# A minibinder against a PemK/MazF toxin, mutation by mutation

The starting design is a 93-residue helical minibinder that meets its target with helix 1, helix 4 and a short C-terminal tail. That target is a type II toxin-antitoxin system PemK/MazF family toxin from Chloroflexota. Every structure and binding effect described here is computed, not measured.

Target sequence: MTRTPHTITGENSMPYRRGDVILVPFPFSDLGTTKVRPAIVVSSDLYHKTEPDLLLVAITTKISAATNPTDYVLSDWAEAGLRYPSASKTVLFTLSPARVEYRIGALTARDLAEVDRRLRRALALET

Starting design: ELTPEMKEIEIAGKKMLLNAVKNHKDFQAEKFKKEQKEIEKLIKKLEKAKTDEEFKKIVDQINAIHVKAFKESGTKDPKLLKLFYITVLYQPV

In silico complex, binder last:
């Protein structure tokens, strides 16, 4: 029995791009229940040409605790497809695109710009 | 930290998913109908919950019924599955 690899889905690039808001598995699911959390795609199209995984920034609903210099309370969370008022936390992690459960939307341009500023701050890349 | 806004969103989502499954061809068996009536009762309790702990407990009860029902139904309807992901599996964090 042969697997159906992702190359059968055509010659298209990665289905996700910077600013996409996706639902990803939450670790430590109990009782066989899959739980999901939102995250922001921050990896570039250039990165995706040669790397198999997404680079993601975490999203939290704990906006009152999102007070760190690298946190950002999203202005347009509903427009992005998020269910709750939310903030980005610049906690970077990787995930295979095969593990994405659902794409719920994308950040507005102004919110992505603010997330980018926090990412540069977290990485000491501000000018 | 469950704000009043988050509680309203949660209740509205539970009502929306319940209405969708009640009218859906894959959820017409008697076992699903019984579960839908139980969910109706749980939503009423959810609206009256006095503490965040009680609210979360009732949400977990409703979600567990839906998870079991969706697995047993075998439904492949992408619109219904989207609603299930958003209202059941998507957790505040």
């Amino acid at each position: 029995m042969t697997r159906t690899p992702h190359t059968i889905t055509g010659e298209n690039s990665m289905p996700y791009r910077r600013g996409d808001v996706i639902l990803v598995p939450f670790p430590f699911s109990d009782l066989g229940t899959t739980k999901v959390r939102p995250a922001i795609v921050v990896s570039s199209d250039l990165y995706h040409k040669t790397e198999p995984d997404l680079l993601l920034v975490a999203i939290t609903t704990k906006i009152s605790a999102a007070t760190n210099p690298t946190d950002y309370v999203l202005s347009d969370w509903a427009e992005a497809g998020l269910r709750y008022p939310s903030a980005s936390k610049t906690v970077l992690f990787t995930l295979s695109p095969a593990r994405v459960e659902y794409r719920i939307g994308a950040l507005t341009a102004r919110d992505l710009a603010e997330v980018d500023r926090r990412l540069r701050r977290a990485l000491a890349l501000e000018t | 930290e469950l704000t009043p806004e988050m509680k309203e969103i949660e209740i509205a989502g539970k009502k929306m998913l319940l209405n969708a499954v009640k009218n859906h061809k894959d959820f017409q068996a008697e076992k699903f109908k019984k579960e839908q009536k139980e969910i109706e009762k749980l939503i009423k309790k959810l609206e009256k919950a006095k503490t965040d702990e009680e609210f979360k407990k009732i949400v977990d009860q409703i979600n567990a019924i839906h998870v079991k029902a969706f697995k047993e139904s075998g439904t492949k309807d992408p619109k219904l599955l989207k609603l299930f992901y958003i209202t059941v599996l998507y957790q505040p964090v």

Helices 1 and 4 flank the target loop carrying R83 and Y84, while the tail runs along the target strand at V36 and reaches T60 and T61. Each variant carries two binder mutations and is compared with the parent sequence, the best design so far.

## Helix 1 and the tail

What does I9E/V93A do? I9 rests against target R83 and Y84, while the terminal V93 touches target R37 and hydrogen-bonds through its backbone to T60 and T61. The variant is a poorer predicted binder. A93 keeps those contacts and E9 forms a salt bridge with R83, but no longer touches Y84. The new charge pair may not repay the lost nonpolar cover.

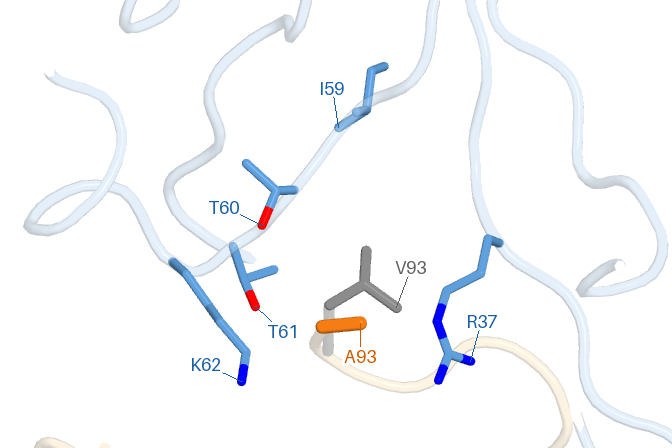
V93A near target R37, T60 and T61, with the old side chain gray, the new one orange and target residues blue, as in all close-ups. Each close-up shows one of several predicted models, with close polar atoms joined by dashes; the text follows the consensus of the predictions, so the two can differ.

How about E10L/K82L, where E10 forms a salt bridge with target R83 and a hydrogen bond with Y84, and K82 in helix 4 lies against target Y102? This is a predicted loss. L82 still reaches Y102 and L10 touches Y84, but leucine cannot make glutamate's polar bonds, which probably matters.

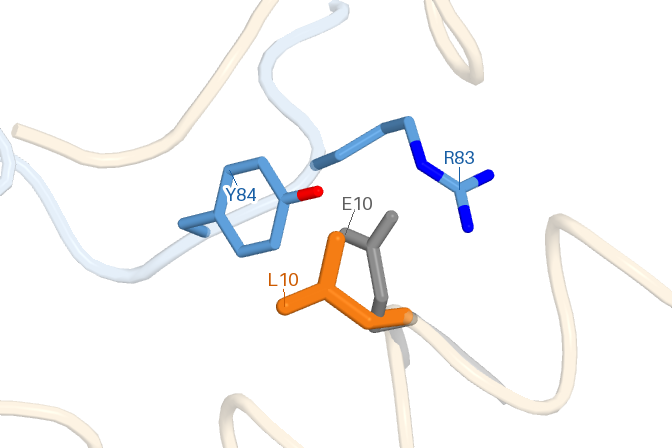
E10L beside target R83 and Y84.

What happens with E5K/E10Y, which changes the glutamate touching target P85 along with the one paired with R83? Predicted binding falls sharply, and no reliable placement emerges. Helix 1 trades two negative charges for a positive one, plausibly a poor match for the target's arginine.

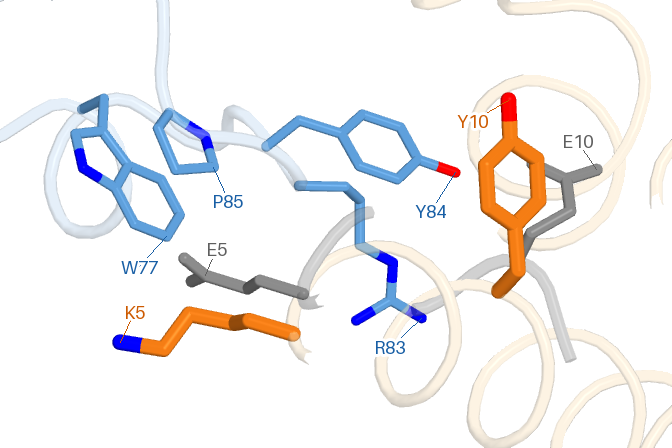
E5K/E10Y with target W77, R83, Y84 and P85.

And M6E/Y90H? M6 contacts target T61 and Y84, while Y90 fills a pocket among target L23, P38, R83 and Y84 and hydrogen-bonds to the R83 backbone. The predicted loss is large, leaving the pose uncertain. Both replacements are more polar, so either could weaken a largely nonpolar fit.

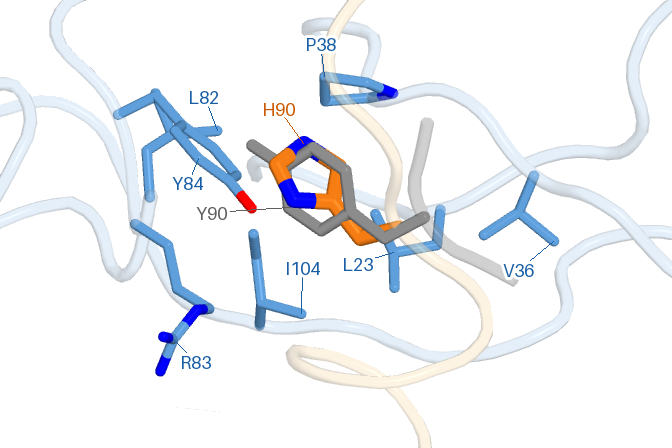
Y90H among target L23, P38, R83 and Y84.

## Along helix 4 and into the tail

What comes of K82I/P92A, given that K82 touches target Y102 and P92 sits against target T61 and Y84? A poorer predicted binder results. I82 retains Y102, and A92 keeps Y84 while hydrogen-bonding to T61 through its backbone. However, binder Y85 loses target E101, and removing proline may loosen the tail.

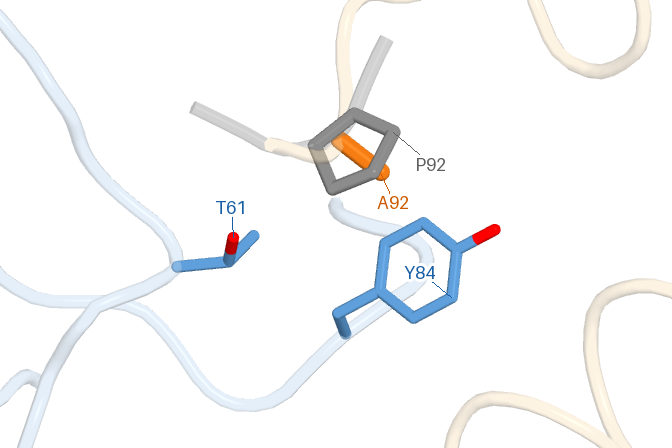
P92A next to target T61 and Y84.

How does K82E/Y90L fare, reversing the charge beside target Y102 and replacing the tyrosine in the pocket? It is a far poorer predicted binder, with no dependable pose. Leucine lacks tyrosine's ring and hydroxyl, and E82 might also be repelled by target E101.

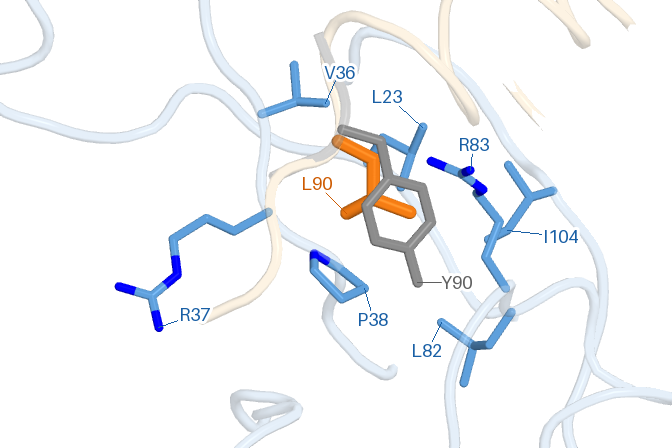
Y90L with target L23, P38, R83 and I104.

What about I86A/L89K? I86 leans on target R83 and I104, and L89 lies against target V36, pairing with it backbone to backbone. The model predicts a large loss and cannot place the binder with confidence. Shrinking one hydrophobic side chain and charging another likely undermines this face of helix 4.

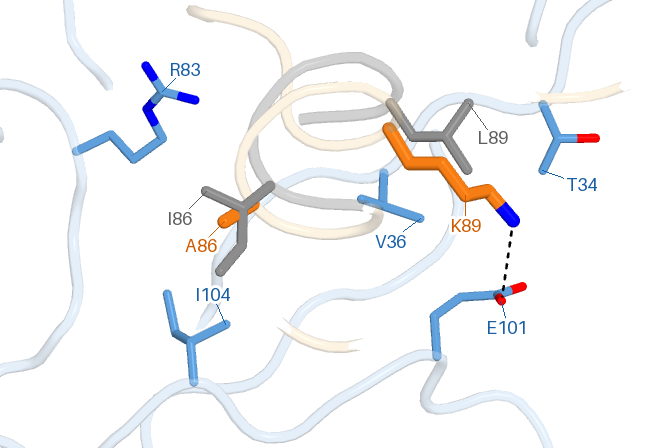
I86A/L89K near target V36, R83 and I104.

Where does A69K/T87I lead? A69 in helix 3 has no steady target contact, while T87 touches target R83 and hydrogen-bonds to it through the backbone. The result is a predicted gain, and this variant becomes the parent sequence. I87 makes the same contacts and K69 stays off the interface, so contacts don't explain it. Isoleucine may suit the helix better than threonine, though either mutation could be responsible.

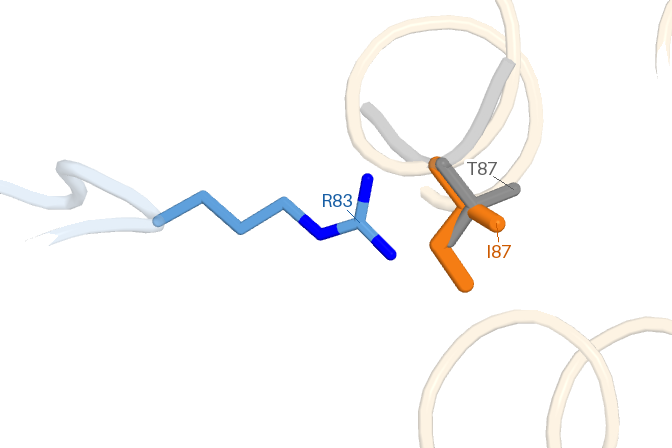
T87I against target R83.

## The tail's strand pairing and the N-terminal edge

What follows from Y90W/Q91L? In the parent sequence, Y90's pocket also includes target L82, and Q91 touches target F26 and K35 while pairing with the V36 backbone. The variant is a much poorer predicted binder. L91 keeps those contacts. W90 reaches target I104 but loses Y84 and the bond to the R83 backbone, suggesting that a larger ring is no substitute for tyrosine.

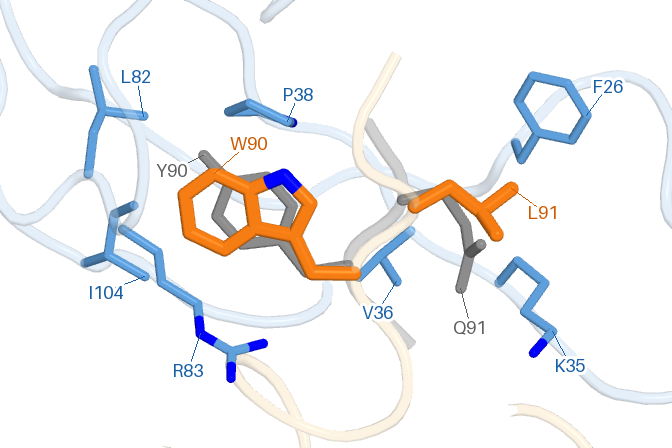
Y90W/Q91L with target F26, K35, P38, R83 and I104.

What is the effect of E5M/Q91Y, changing the residue beside target P85 and the one beside F26 and K35? Again the predicted loss is large. Both new residues keep their neighbors, yet binder Y90 loses its hydrogen bond to the target R83 backbone. A change next door may disturb how that tyrosine sits.

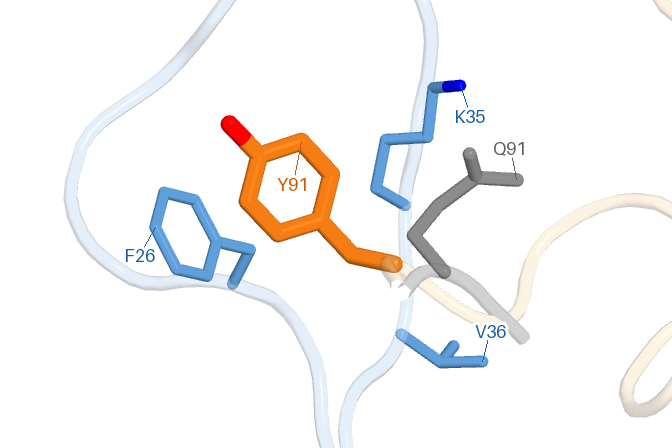
Q91Y near target F26, K35 and V36.

Next, what of E1R/E10M, where E1 only grazes target S64 and E10 bonds to target R83 and Y84? Predicted binding drops. R1 finds no steady partner and M10 merely rests on Y84, while the backbone of binder I87 loses its bond to R83. The missing salt bridge is again a likely contributor.

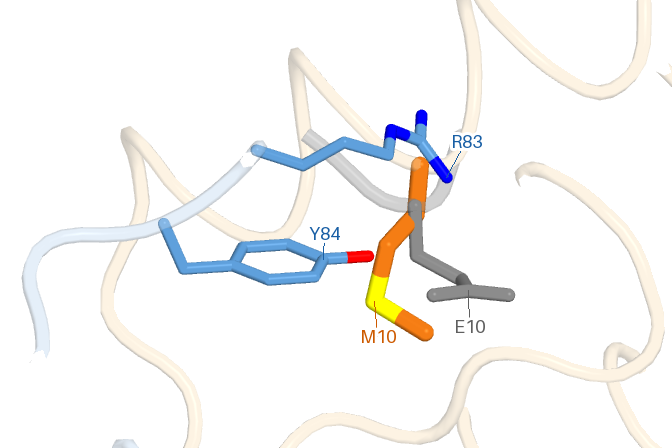
E10M beside target R83 and Y84.

## The pocket and the R83 loop

What does L89A/Y90F bring, trimming the leucine on target V36 and removing the pocket tyrosine's hydroxyl? It brings a large predicted loss and an unresolved pose. Phenylalanine cannot make the hydroxyl's bond to the target backbone, though the smaller A89 may share the blame.

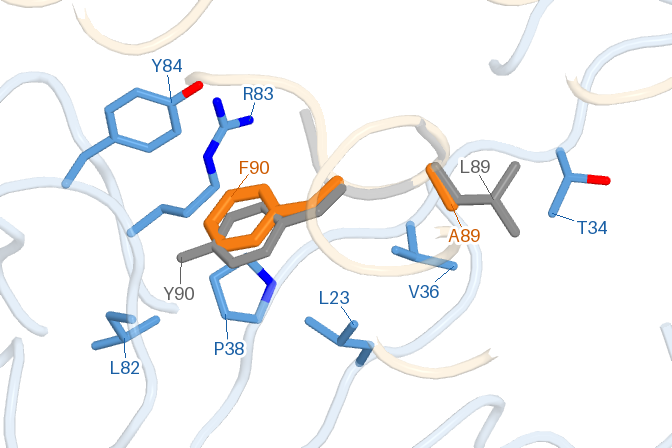
L89A/Y90F with target L23, V36, P38 and R83.

How does E5Q/E10L turn out, neutralizing the glutamates at target P85 and R83? This is a far poorer predicted binder. Q5 only brushes target W77 and P85, L10 scarcely reaches R83 and Y84, and binder M6 loses Y84. Helix 1 appears to slacken its hold without these acids.

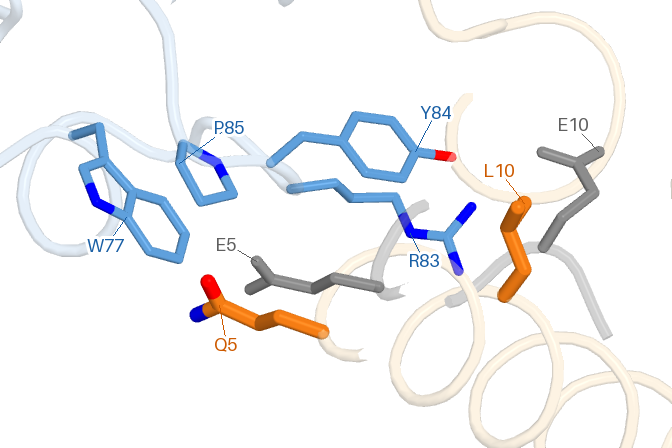
E5Q/E10L near target W77, R83, Y84 and P85.

Is L89S/Y90F any different, with serine replacing the leucine on target V36 and phenylalanine again in the pocket? The predicted loss is also large, and the binder's position is unclear. Both Y90F variants shrink L89, so the hydroxyl's own contribution remains unknown.

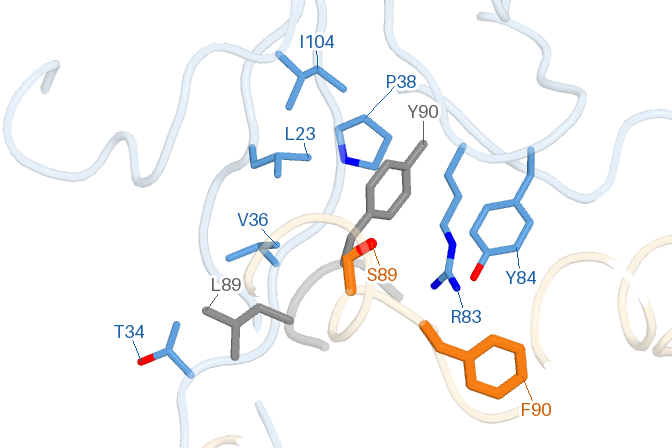
L89S/Y90F laid onto the earlier design's pose, near target L23, V36, P38 and R83.

What about Y90I/V93S, which changes the pocket tyrosine and the valine now touching target F26 and R37? Predicted binding is much poorer, with no trustworthy pose. Isoleucine offers neither ring nor hydroxyl, and serine probably gives up nonpolar contact at the tail's tip.

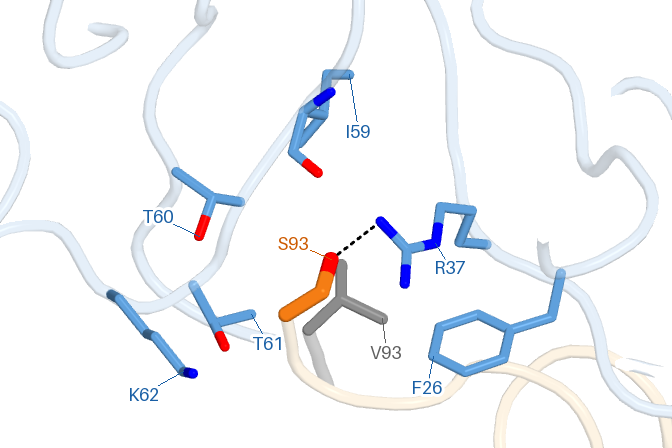
V93S among target F26, R37, T60 and T61.

## Helix 4 beside target Y102 and I104

What happens with E35L/Y85I? E35 in helix 2 has no steady target contact, and Y85 lies against target E101 and Y102. The variant is a better predicted binder and becomes the parent sequence. I85 keeps both neighbors and L35 stays off the interface, while binder I87 and L89 lose some contact with target R83 and V36. The contacts offer no clear explanation, and the benefit might lie within the binder's fold.

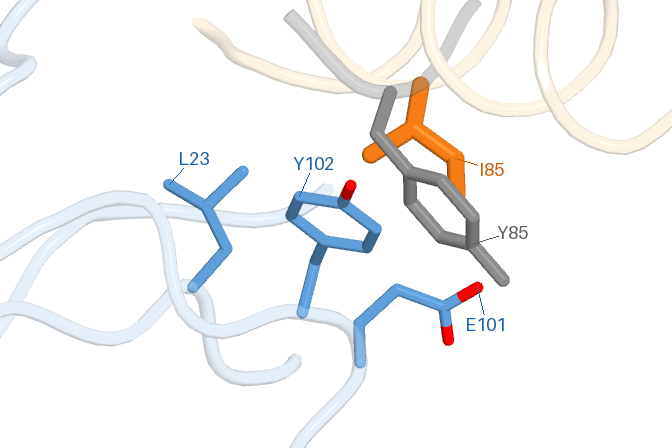
Y85I near target L23, E101 and Y102.

And F84Y/I86Y? Binder F84 has no steady target contact, and I86 now holds target R83 only through a backbone hydrogen bond. A predicted gain follows, and both mutations are kept. Y86 lies against target R83 and I104 and hydrogen-bonds to the G81 and R83 backbones, while the binder's new Y84 stays off the interface. Binder I85 shifts from target E101 to V36, and Q91 loses its pairing with V36. Y86's added bonds are the likeliest reason, although it is never tested alone.

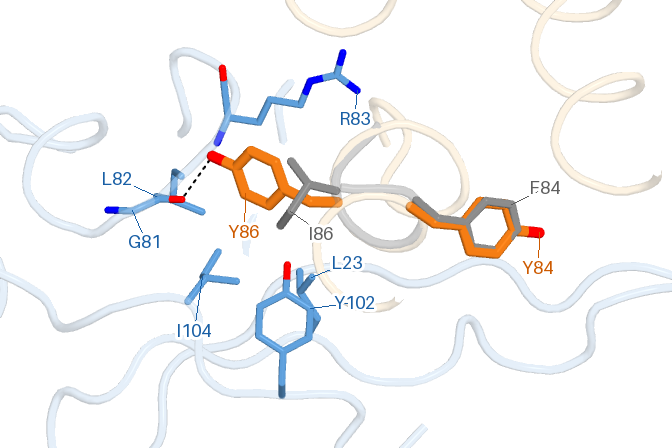
F84Y/I86Y with target G81, R83, Y102 and I104.

## What this target wants

The best design combines A69K/T87I, E35L/Y85I and F84Y/I86Y. It is a far better predicted binder than the start, with a confidently modelled interface.

Final design: ELTPEMKEIEIAGKKMLLNAVKNHKDFQAEKFKKLQKEIEKLIKKLEKAKTDEEFKKIVDQINAIHVKKFKESGTKDPKLLKLYIYIVLYQPV

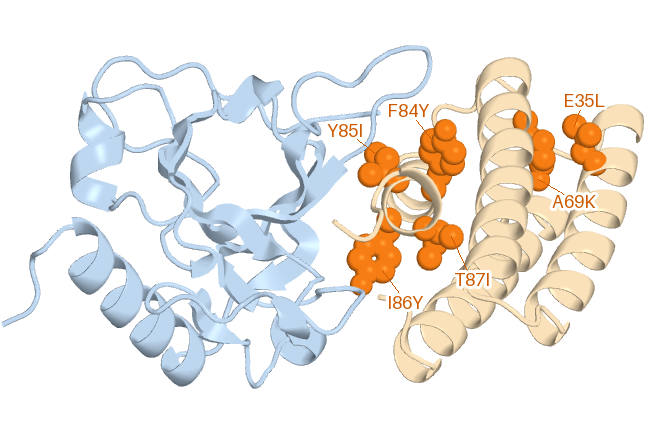
The final complex, with the target pale blue, the binder pale orange and side chains that differ from the start as orange spheres.

The predictions favor surrounding the target's R83 and Y84 loop. Tyrosines at binder positions 86 and 90 cover nonpolar surface while hydrogen-bonding to its backbone, and E10 supplies a salt bridge to R83 and a hydrogen bond to Y84. Nonpolar M6, I9, I85, I87, L89, P92 and V93 fill out the interface, with the tail's backbone bonded to target V36, T60 and T61.

The predictions disfavor replacing Y90, even with another aromatic, removing the acids at binder positions 5 and 10, or making L89 small or charged. They also favor keeping K82 and avoiding hydrophobic or aromatic replacements for Q91. Because mutations always come in pairs, these preferences are inferences, best supported at Y90 and E10, where every replacement tried accompanies a predicted loss.